Substitutions in a minibinder against a Glycomyces MarR family regulator

The target was a MarR family transcriptional regulator from Glycomyces, possibly a single domain of it: MEQHTEERRALLEYVEQFAAILTASGMQRMSARVFTYILVDDAETYTAAEIAEGLSISLAAVSGAVRELLAGSLLAKGRRASTRADVYRLHDEDVWGSIMLDRSDFLDRYQQTALVGIDTLPAGPGRDRLVQTAAFMEFMKTEMSAMRTRWNERRRELSAAYEARRRDSDASR

The starting design was a 70-residue minibinder: SAAQFAFFFFYAMNILDNTDDDEIIERALSTLTRLAAKYSTSKDASARFLARLAAFFIEHFVERRRRRRR

The predicted pose of the binder on its target:
């Protein structure tokens, strides 16, 4: 019991440190805390009540944070079969690759939206900026696909290297 | 850094694509505006490019939303 309380305290201290980095970079503070908690805690899925208890925050604060994180595609919503309760989990096991590199749907939608504007708006600086947007989206689709492939190859290698160094450090203690 | 900016750029863009909640949308627009301003003079060429792109999308999103409300 005392060991679990100290481990929980250390986890929550880390959550606050990581969440502060995300907040300084632009994420709303409560959303950063919820996301970081789910990222570093060991559970696969969470109810809103479990998040609220884990972070010692109100259900209202969790509700606001979860709505934002779902909209931002950092969390996914599911249902716990046994209770039919809504549960939340990370949207993708590869958080960084998914949000930064898996953007083909985004790029397609914004390219098509730009093409509509090019066809609709009068000639001028605004339409010219949409032309540049469409060209950029096409270029980025190719580049991000290539980067995602390289990241998938490197991700396993880098993770294994970090795990190997950690095991060596633990063994020498 | 460019990676941190890209992460928050795409996070905010996802929000704009995936919700009609005015309060969440306004916070996402505020974040994009602040990021665009912060990184517009960055030494990192990728960050400057994303800042220009963010400003461009903010302008077009606001215009489309204004037209829908009319």
């Amino acid at each position: 019991m005392e060991q679990h309380t100290e481990e929980r305290r250390a986890l929550l201290e880390y959550v606050e440190q990581f969440a502060a980095i995300l907040t300084a970079s632009g994420m709303q503070r409560m959303s950063a805390r919820v996301f970081t908690y789910i990222l570093v805690d060991d559970a696969e899925t969470y109810t809103a009540a479990e998040i609220a208890e884990g972070l010692s925050i109100s259900l209202a604060a969790v509700s606001g944070a979860v709505r934002e994180l779902l909209a931002g595609s950092l969390l996914a919503k599911g249902r716990r079969a046994s209770t039919r309760a809504d549960v939340y989990r990370l949207h993708d096991e590869d958080v960084w690759g998914s949000i930064m590199l898996d953007r083909s749907d985004f790029l397609d939608r914004y390219q098509q939206t730009a093409l509509v504007g090019i066809d609709t708006l009068p000639a001028g600086p605004g339409r010219d900026r949409l032309v540049q947007t469409a060209a950029f989206m096409e270029f980025m689709k190719t580049e991000m696909s290539a980067m995602r492939t390289r990241w998938n190859e490197r991700r396993r290698e880098l993770s294994a290297a970090y795990e190997a160094r950690r095991r060596d450090s633990d063994a020498s203690r | 850094s460019a990676a941190q900016f890209a992460f928050f750029f795409f996070y905010a863009m996802n929000i704009l694509d995936n919700t009609d909640d005015d309060e969440i949308i306004e916070r996402a627009l505020s974040t994009l505006t602040r990021l665009a301003a912060k990184y517009s003079t960055s030494k990192d060429a990728s960050a400057r490019f994303l800042a220009r792109l963010a400003a461009f999308f903010i302008e077009h999103f606001v215009e489309r939303r204004r037209r829908r409300r009319r």

Binder helix 1 lay across the site. Its F7, F8 and Y11 met a largely hydrophobic target surface that included L22, M27, L74, W96 and I99, while its N14, I15 and N18 hydrogen bonded to the target backbone at A71 and G72. Binder helix 2 reached target G26, R67 and E68, and helix 3 reached target Y110, F136 and M137. All structures and effects on binding here were computed, so they are plausible estimates at best and not measurements.

The first mutant combined Q4M in binder helix 1 with H60E in helix 3. Q4 had only grazed target I21 and S25, and H60 had no consistent partner. The result was a predicted gain, and the mutant became the current lead. M4 rested against target W96, E60 made no steady contact, and binder F7 lost touch with target M100. Methionine against an indole ring was a plausible source of the gain, but neither substitution was tested alone.

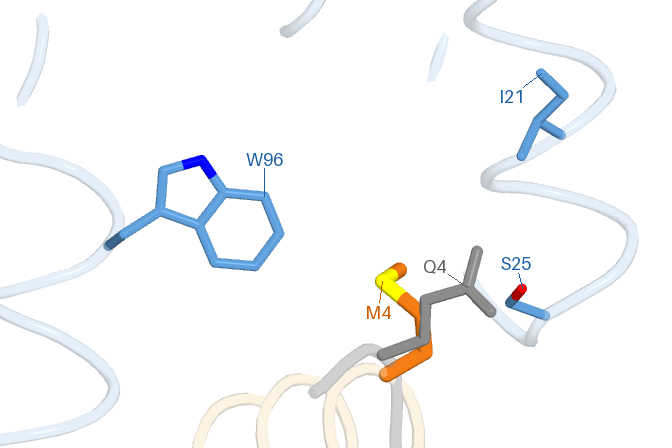
Binder Q4M is shown with target I21, S25 and W96, with the old side chain in gray, the new one in orange and the target residues in blue. The close-ups each come from a single predicted structure, whose polar contacts are dashed; the text follows the consensus of the predictions, so the two can differ.

D17E lengthened an acidic side chain in binder helix 1 that formed a salt bridge with target R109. Predicted affinity was essentially unchanged, and the substitution was not kept. E17 preserved the salt bridge and also lay against R109, while binder F49 picked up target F136. The flexible arginine could probably pair with an acid of either length.

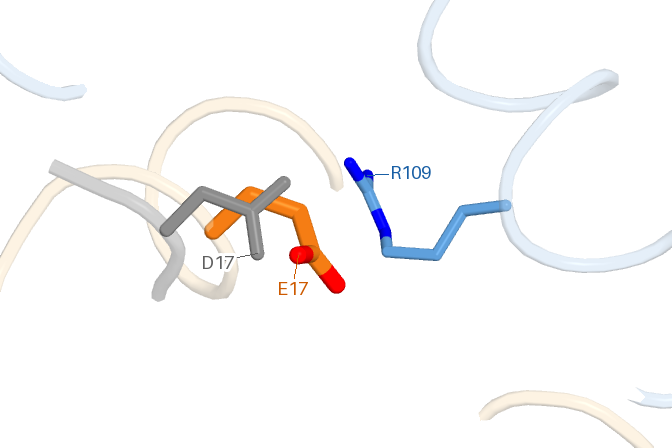
Binder D17E is shown beside target R109.

F7M and Y11H together changed two aromatic residues in binder helix 1. F7 had touched target L74, W96 and I99, while Y11 had touched target M27, E68, G72 and L74 and hydrogen bonded to E68. This mutant scored far below the current lead. M7 met target L22 and M100 instead, and H11 retained only G72 and L74. Binder I15 also lost its backbone hydrogen bond to target A71. The smaller side chains probably filled this surface poorly, although the pair could not show how much each mattered.

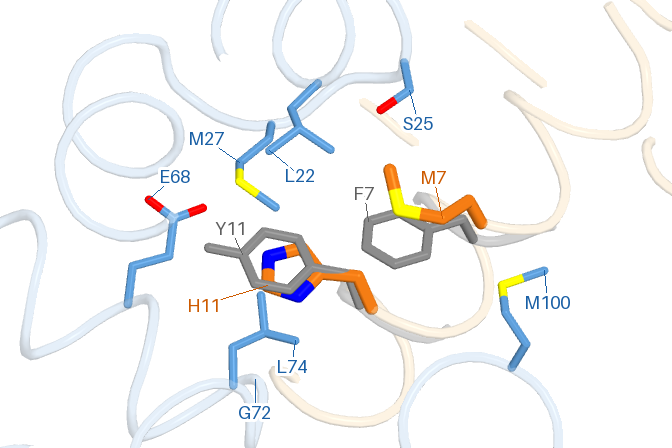
Binder F7M and Y11H are shown with target L22, S25, M27, E68, G72, L74 and M100.

I15W put tryptophan in binder helix 1 where isoleucine had rested on target A71 and G72 and shared a backbone hydrogen bond with A71. The predicted loss was large. The binder could not be placed reliably, so there were no new contacts to interpret. With the two backbones so close, there may have been little room for an indole ring.

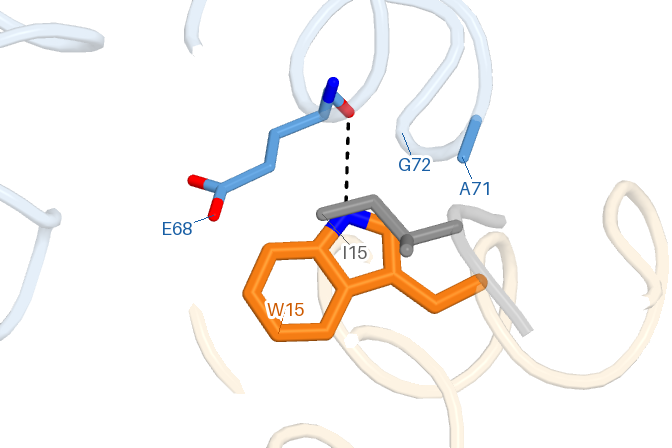
Binder I15W is shown with target E68, A71 and G72.

I15Y replaced the same isoleucine, next to target A71 and G72, with tyrosine. This mutant was also expected to be a much weaker binder than the current lead. Its position on the target was again uncertain. A long, rigid ring seemed a poor substitute for a compact branched side chain, even with a hydroxyl available for hydrogen bonding.

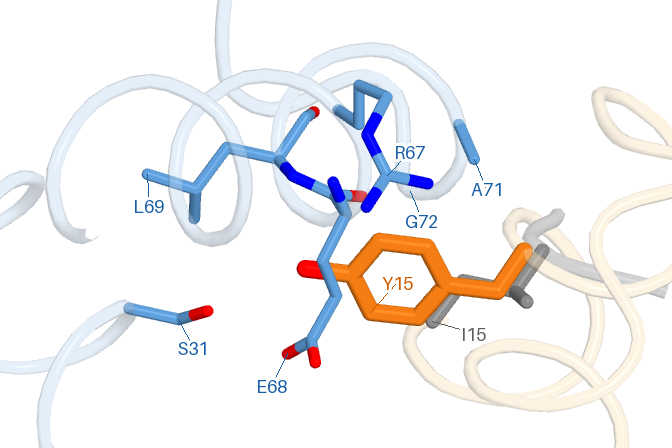
Binder I15Y is laid onto the earlier design's pose, with target S31, R67, E68, L69, A71 and G72.

I15T kept the branched shape of the residue facing target A71 and G72 but made it smaller and polar. Predicted affinity was lower. T15 held on to A71 and the backbone hydrogen bond but no longer reached G72, and binder Y11 lost both its packing and its hydrogen bond with target E68. Together with the aromatic variants, this suggested a preference for a medium-sized nonpolar side chain, perhaps one that helped seat Y11.

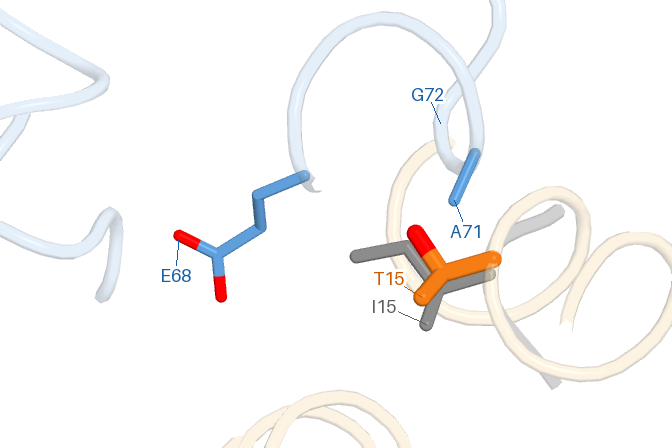
Binder I15T is shown with target E68, A71 and G72.

N14Q added a methylene to an amide in binder helix 1. N14 had contacted target G72 and S73 and hydrogen bonded to the G72 backbone and to target R103. The mutant was inferior by the score. Q14 still bonded to R103 but exchanged the G72 bond for one to S73, and the backbone bond between binder I15 and target A71 disappeared. The longer side chain likely disturbed the close fit against this target loop.

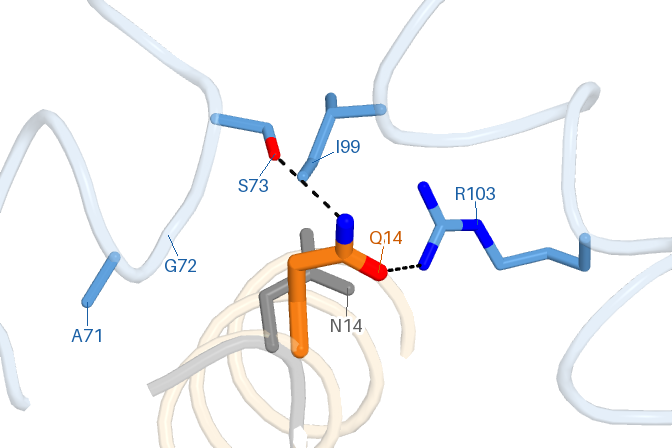
Binder N14Q is shown with target A71, G72, S73, I99 and R103.

Y11Q in binder helix 1 came with L35P in helix 2. Y11 had lain among target M27, G72 and L74 while bonding to E68, whereas L35 had only brushed target S25. The mutant scored far below the current lead, and no dependable arrangement of the complex emerged. Removing the ring could have cost packing, and proline could have distorted helix 2, but the two effects could not be separated.

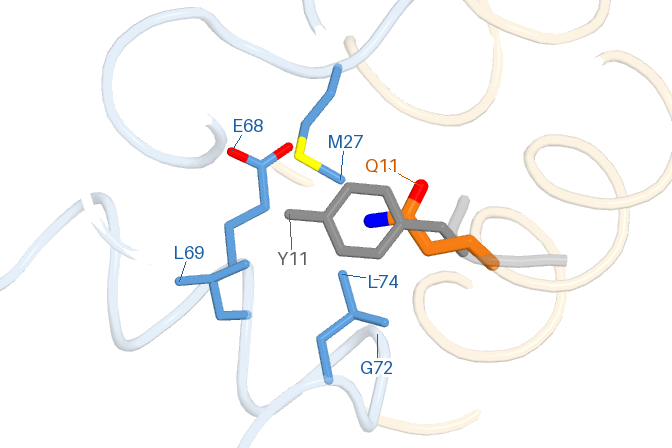
Binder Y11Q is shown with target M27, E68, L69, G72 and L74.

D17T and T19V altered binder helix 1 and the loop after it. D17 had paired with target R109, and T19 had touched target A71. The outcome was a predicted loss. T17 lay against target F106 with no salt bridge, while V19 still touched A71. Losing the charge pair was a reasonable explanation, consistent with the tolerance for glutamate at position 17, although valine may also have contributed.

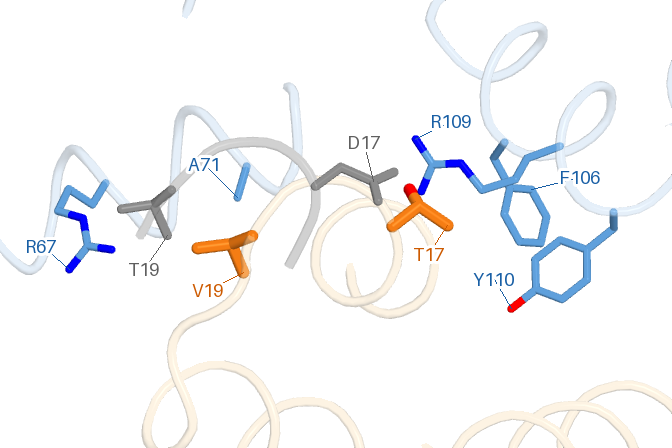
Binder D17T and T19V are shown with target R67, A71, F106, R109 and Y110.

Y11H was then made alone, replacing the binder tyrosine that contacted target M27, E68, G72 and L74. Predicted affinity was much lower. H11 kept G72 and L74 and gained a hydrogen bond to the G72 backbone, but it reached neither M27 nor E68. This substitution was therefore enough for a large loss without F7M, probably because histidine could not span the surface covered by the tyrosine ring and hydroxyl.

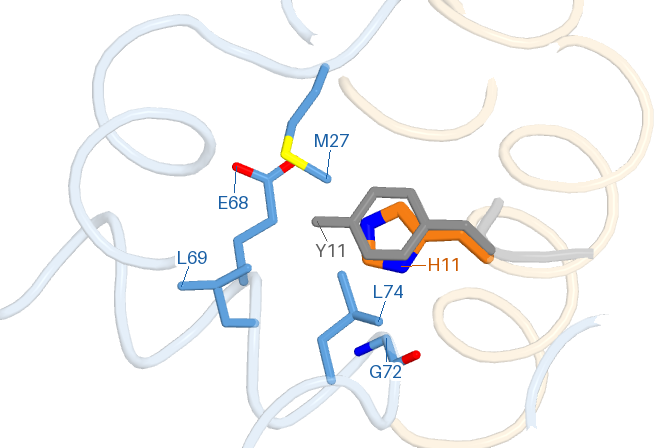
Binder Y11H is shown with target M27, E68, L69, G72 and L74.

A6L enlarged a residue in binder helix 1 that touched target M100. The mutant scored about level with the current lead and was not carried forward. L6 still touched M100, binder F7 added target V95, and binder R34 formed a hydrogen bond to the target G26 backbone. The contacts did not explain why these additions brought no benefit.

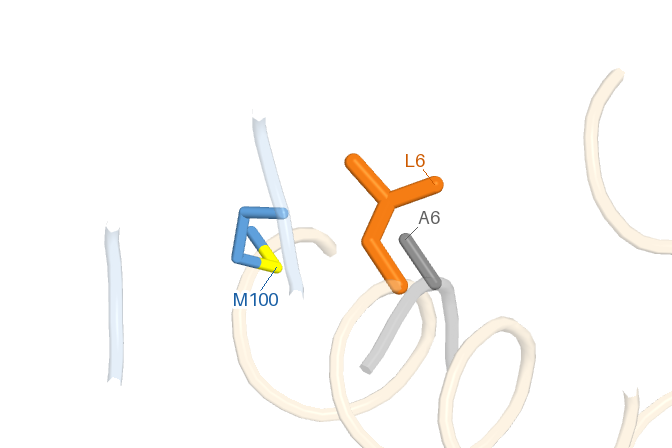
Binder A6L is shown beside target M100.

M13Q introduced a polar side chain of similar length in binder helix 1, where methionine had leaned on target F106. The predicted gain was large, and this mutant became the current lead. Q13 kept the F106 contact and added a hydrogen bond to target R103. Elsewhere, binder M4 gained target A24 and S25, binder F7 traded target L74 for L22, binder F8 lost L22, and binder T31 lost its bond to target G26. Glutamine likely suited a position bordered by both a ring and an arginine, though the wider shifts may also have mattered.

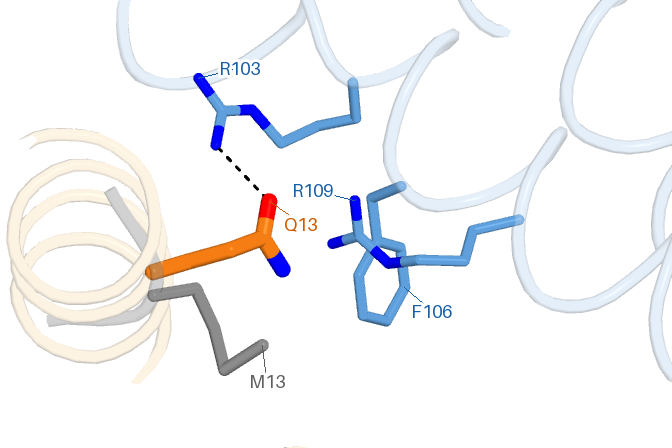
Binder M13Q is shown with target R103, F106 and R109.

Q13W exchanged that glutamine, with its contacts to target R103 and F106, for tryptophan. By the score, the mutant was far inferior to the current lead. W13 lay against target F106 and Y110 but made no bond to R103, and the contacts recently gained by binder M4 and F7 were lost. Across methionine, glutamine and tryptophan, hydrogen bonding to R103 appeared to count for more than hydrophobic surface.

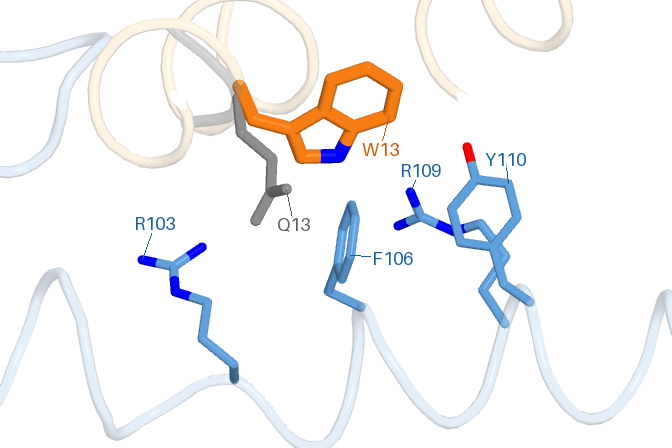
Binder Q13W is shown with target R103, F106, R109 and Y110.

F8Y added a hydroxyl to the ring in binder helix 1 that rested on target S25, G26 and M27. The mutant was expected to be a stronger binder and became the current lead. Y8 touched the same residues with no new hydrogen bond, while binder Y11, L53 and F56 gained contacts with target I99, Y110 and F106, respectively. The local contacts did not explain the gain, but the binder may have settled more closely overall.

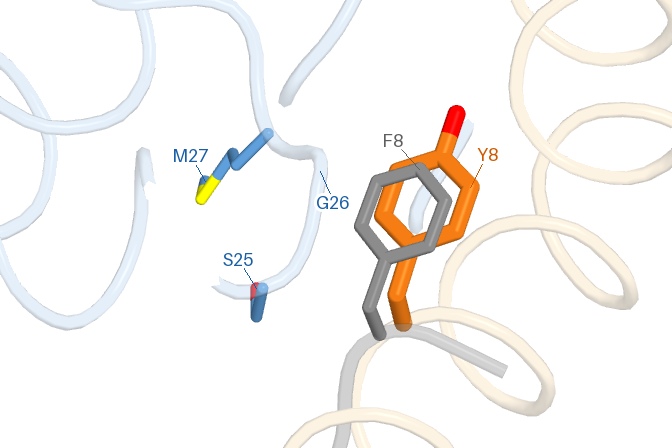
Binder F8Y is shown with target S25, G26 and M27.

F57Y made the same chemical change in binder helix 3, where F57 touched target F106. There was no appreciable predicted change, and phenylalanine stayed. Y57 also touched F106, which suggested that the ring supplied the contact and the hydroxyl added little.

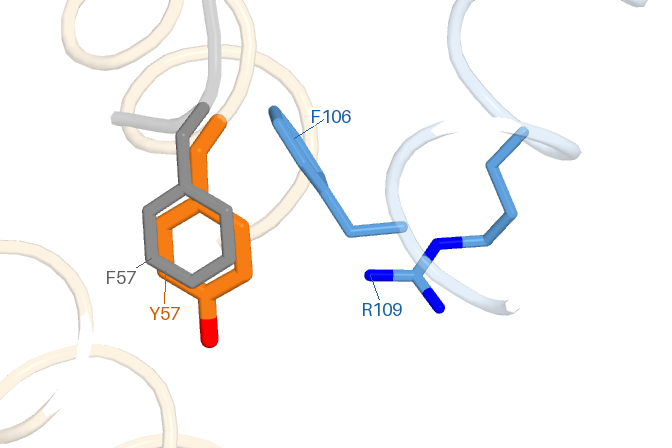
Binder F57Y is shown with target F106 and R109.

I15Y was revisited together with I24K in binder helix 2. In the current lead, I15 contacted target E68 and A71, and I24 contacted target R67 and E68. The pair gave a large predicted loss. This time Y15 could be placed, and it kept its neighbors and the backbone bond to A71, but binder Y11 lost target E68 and I99. K24 brought a positive charge close to target R67. Both repulsion and displacement of Y11 were plausible causes, but I15Y alone had already fared poorly, so the cost of lysine remained unknown.

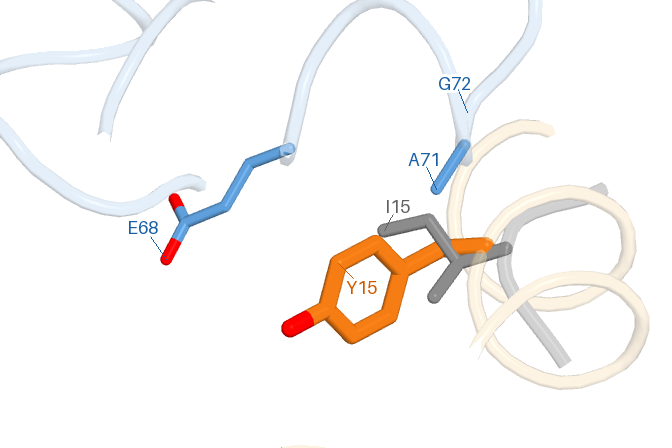
Binder I15Y is shown with target E68, A71 and G72.

The best design overall carried Q4M, F8Y, M13Q and H60E: SAAMFAFYFFYAQNILDNTDDDEIIERALSTLTRLAAKYSTSKDASARFLARLAAFFIEEFVERRRRRRR

It scored far above the starting design, and its interface was predicted with confidence. Binder E60, which had no steady partner when introduced, now formed a salt bridge with target R109, although binder R64 also placed a like charge near that arginine.

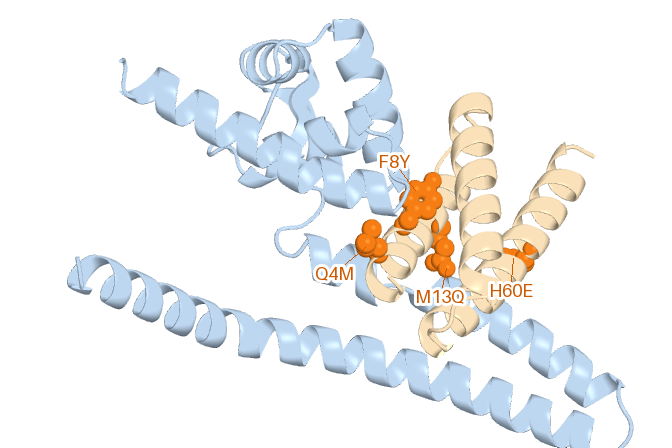
The whole final complex is shown with the target in pale blue, the binder in pale orange and the side chains that differ from the start as orange spheres.

The predictions favored a binder whose helix 1 fitted closely against target A71 through L74. That meant tyrosine at binder position 11 to reach target M27 and E68, asparagine at 14 to link target G72 and R103, and compact, nonpolar isoleucine at 15. They also favored glutamine at 13 to engage target R103 and F106, tyrosine at 8 against target S25 through M27, and probably an acid at 17 for target R109. Methionine at 4, phenylalanine at 7 and glutamate at 60 were supported only by paired substitutions, while binder positions 6 and 57 tolerated the changes tried. The predictions argued against histidine at 11, tryptophan at 13, a longer amide at 14, and aromatic rings or threonine at 15, and less certainly against proline in helix 2 or a positive charge beside target R67.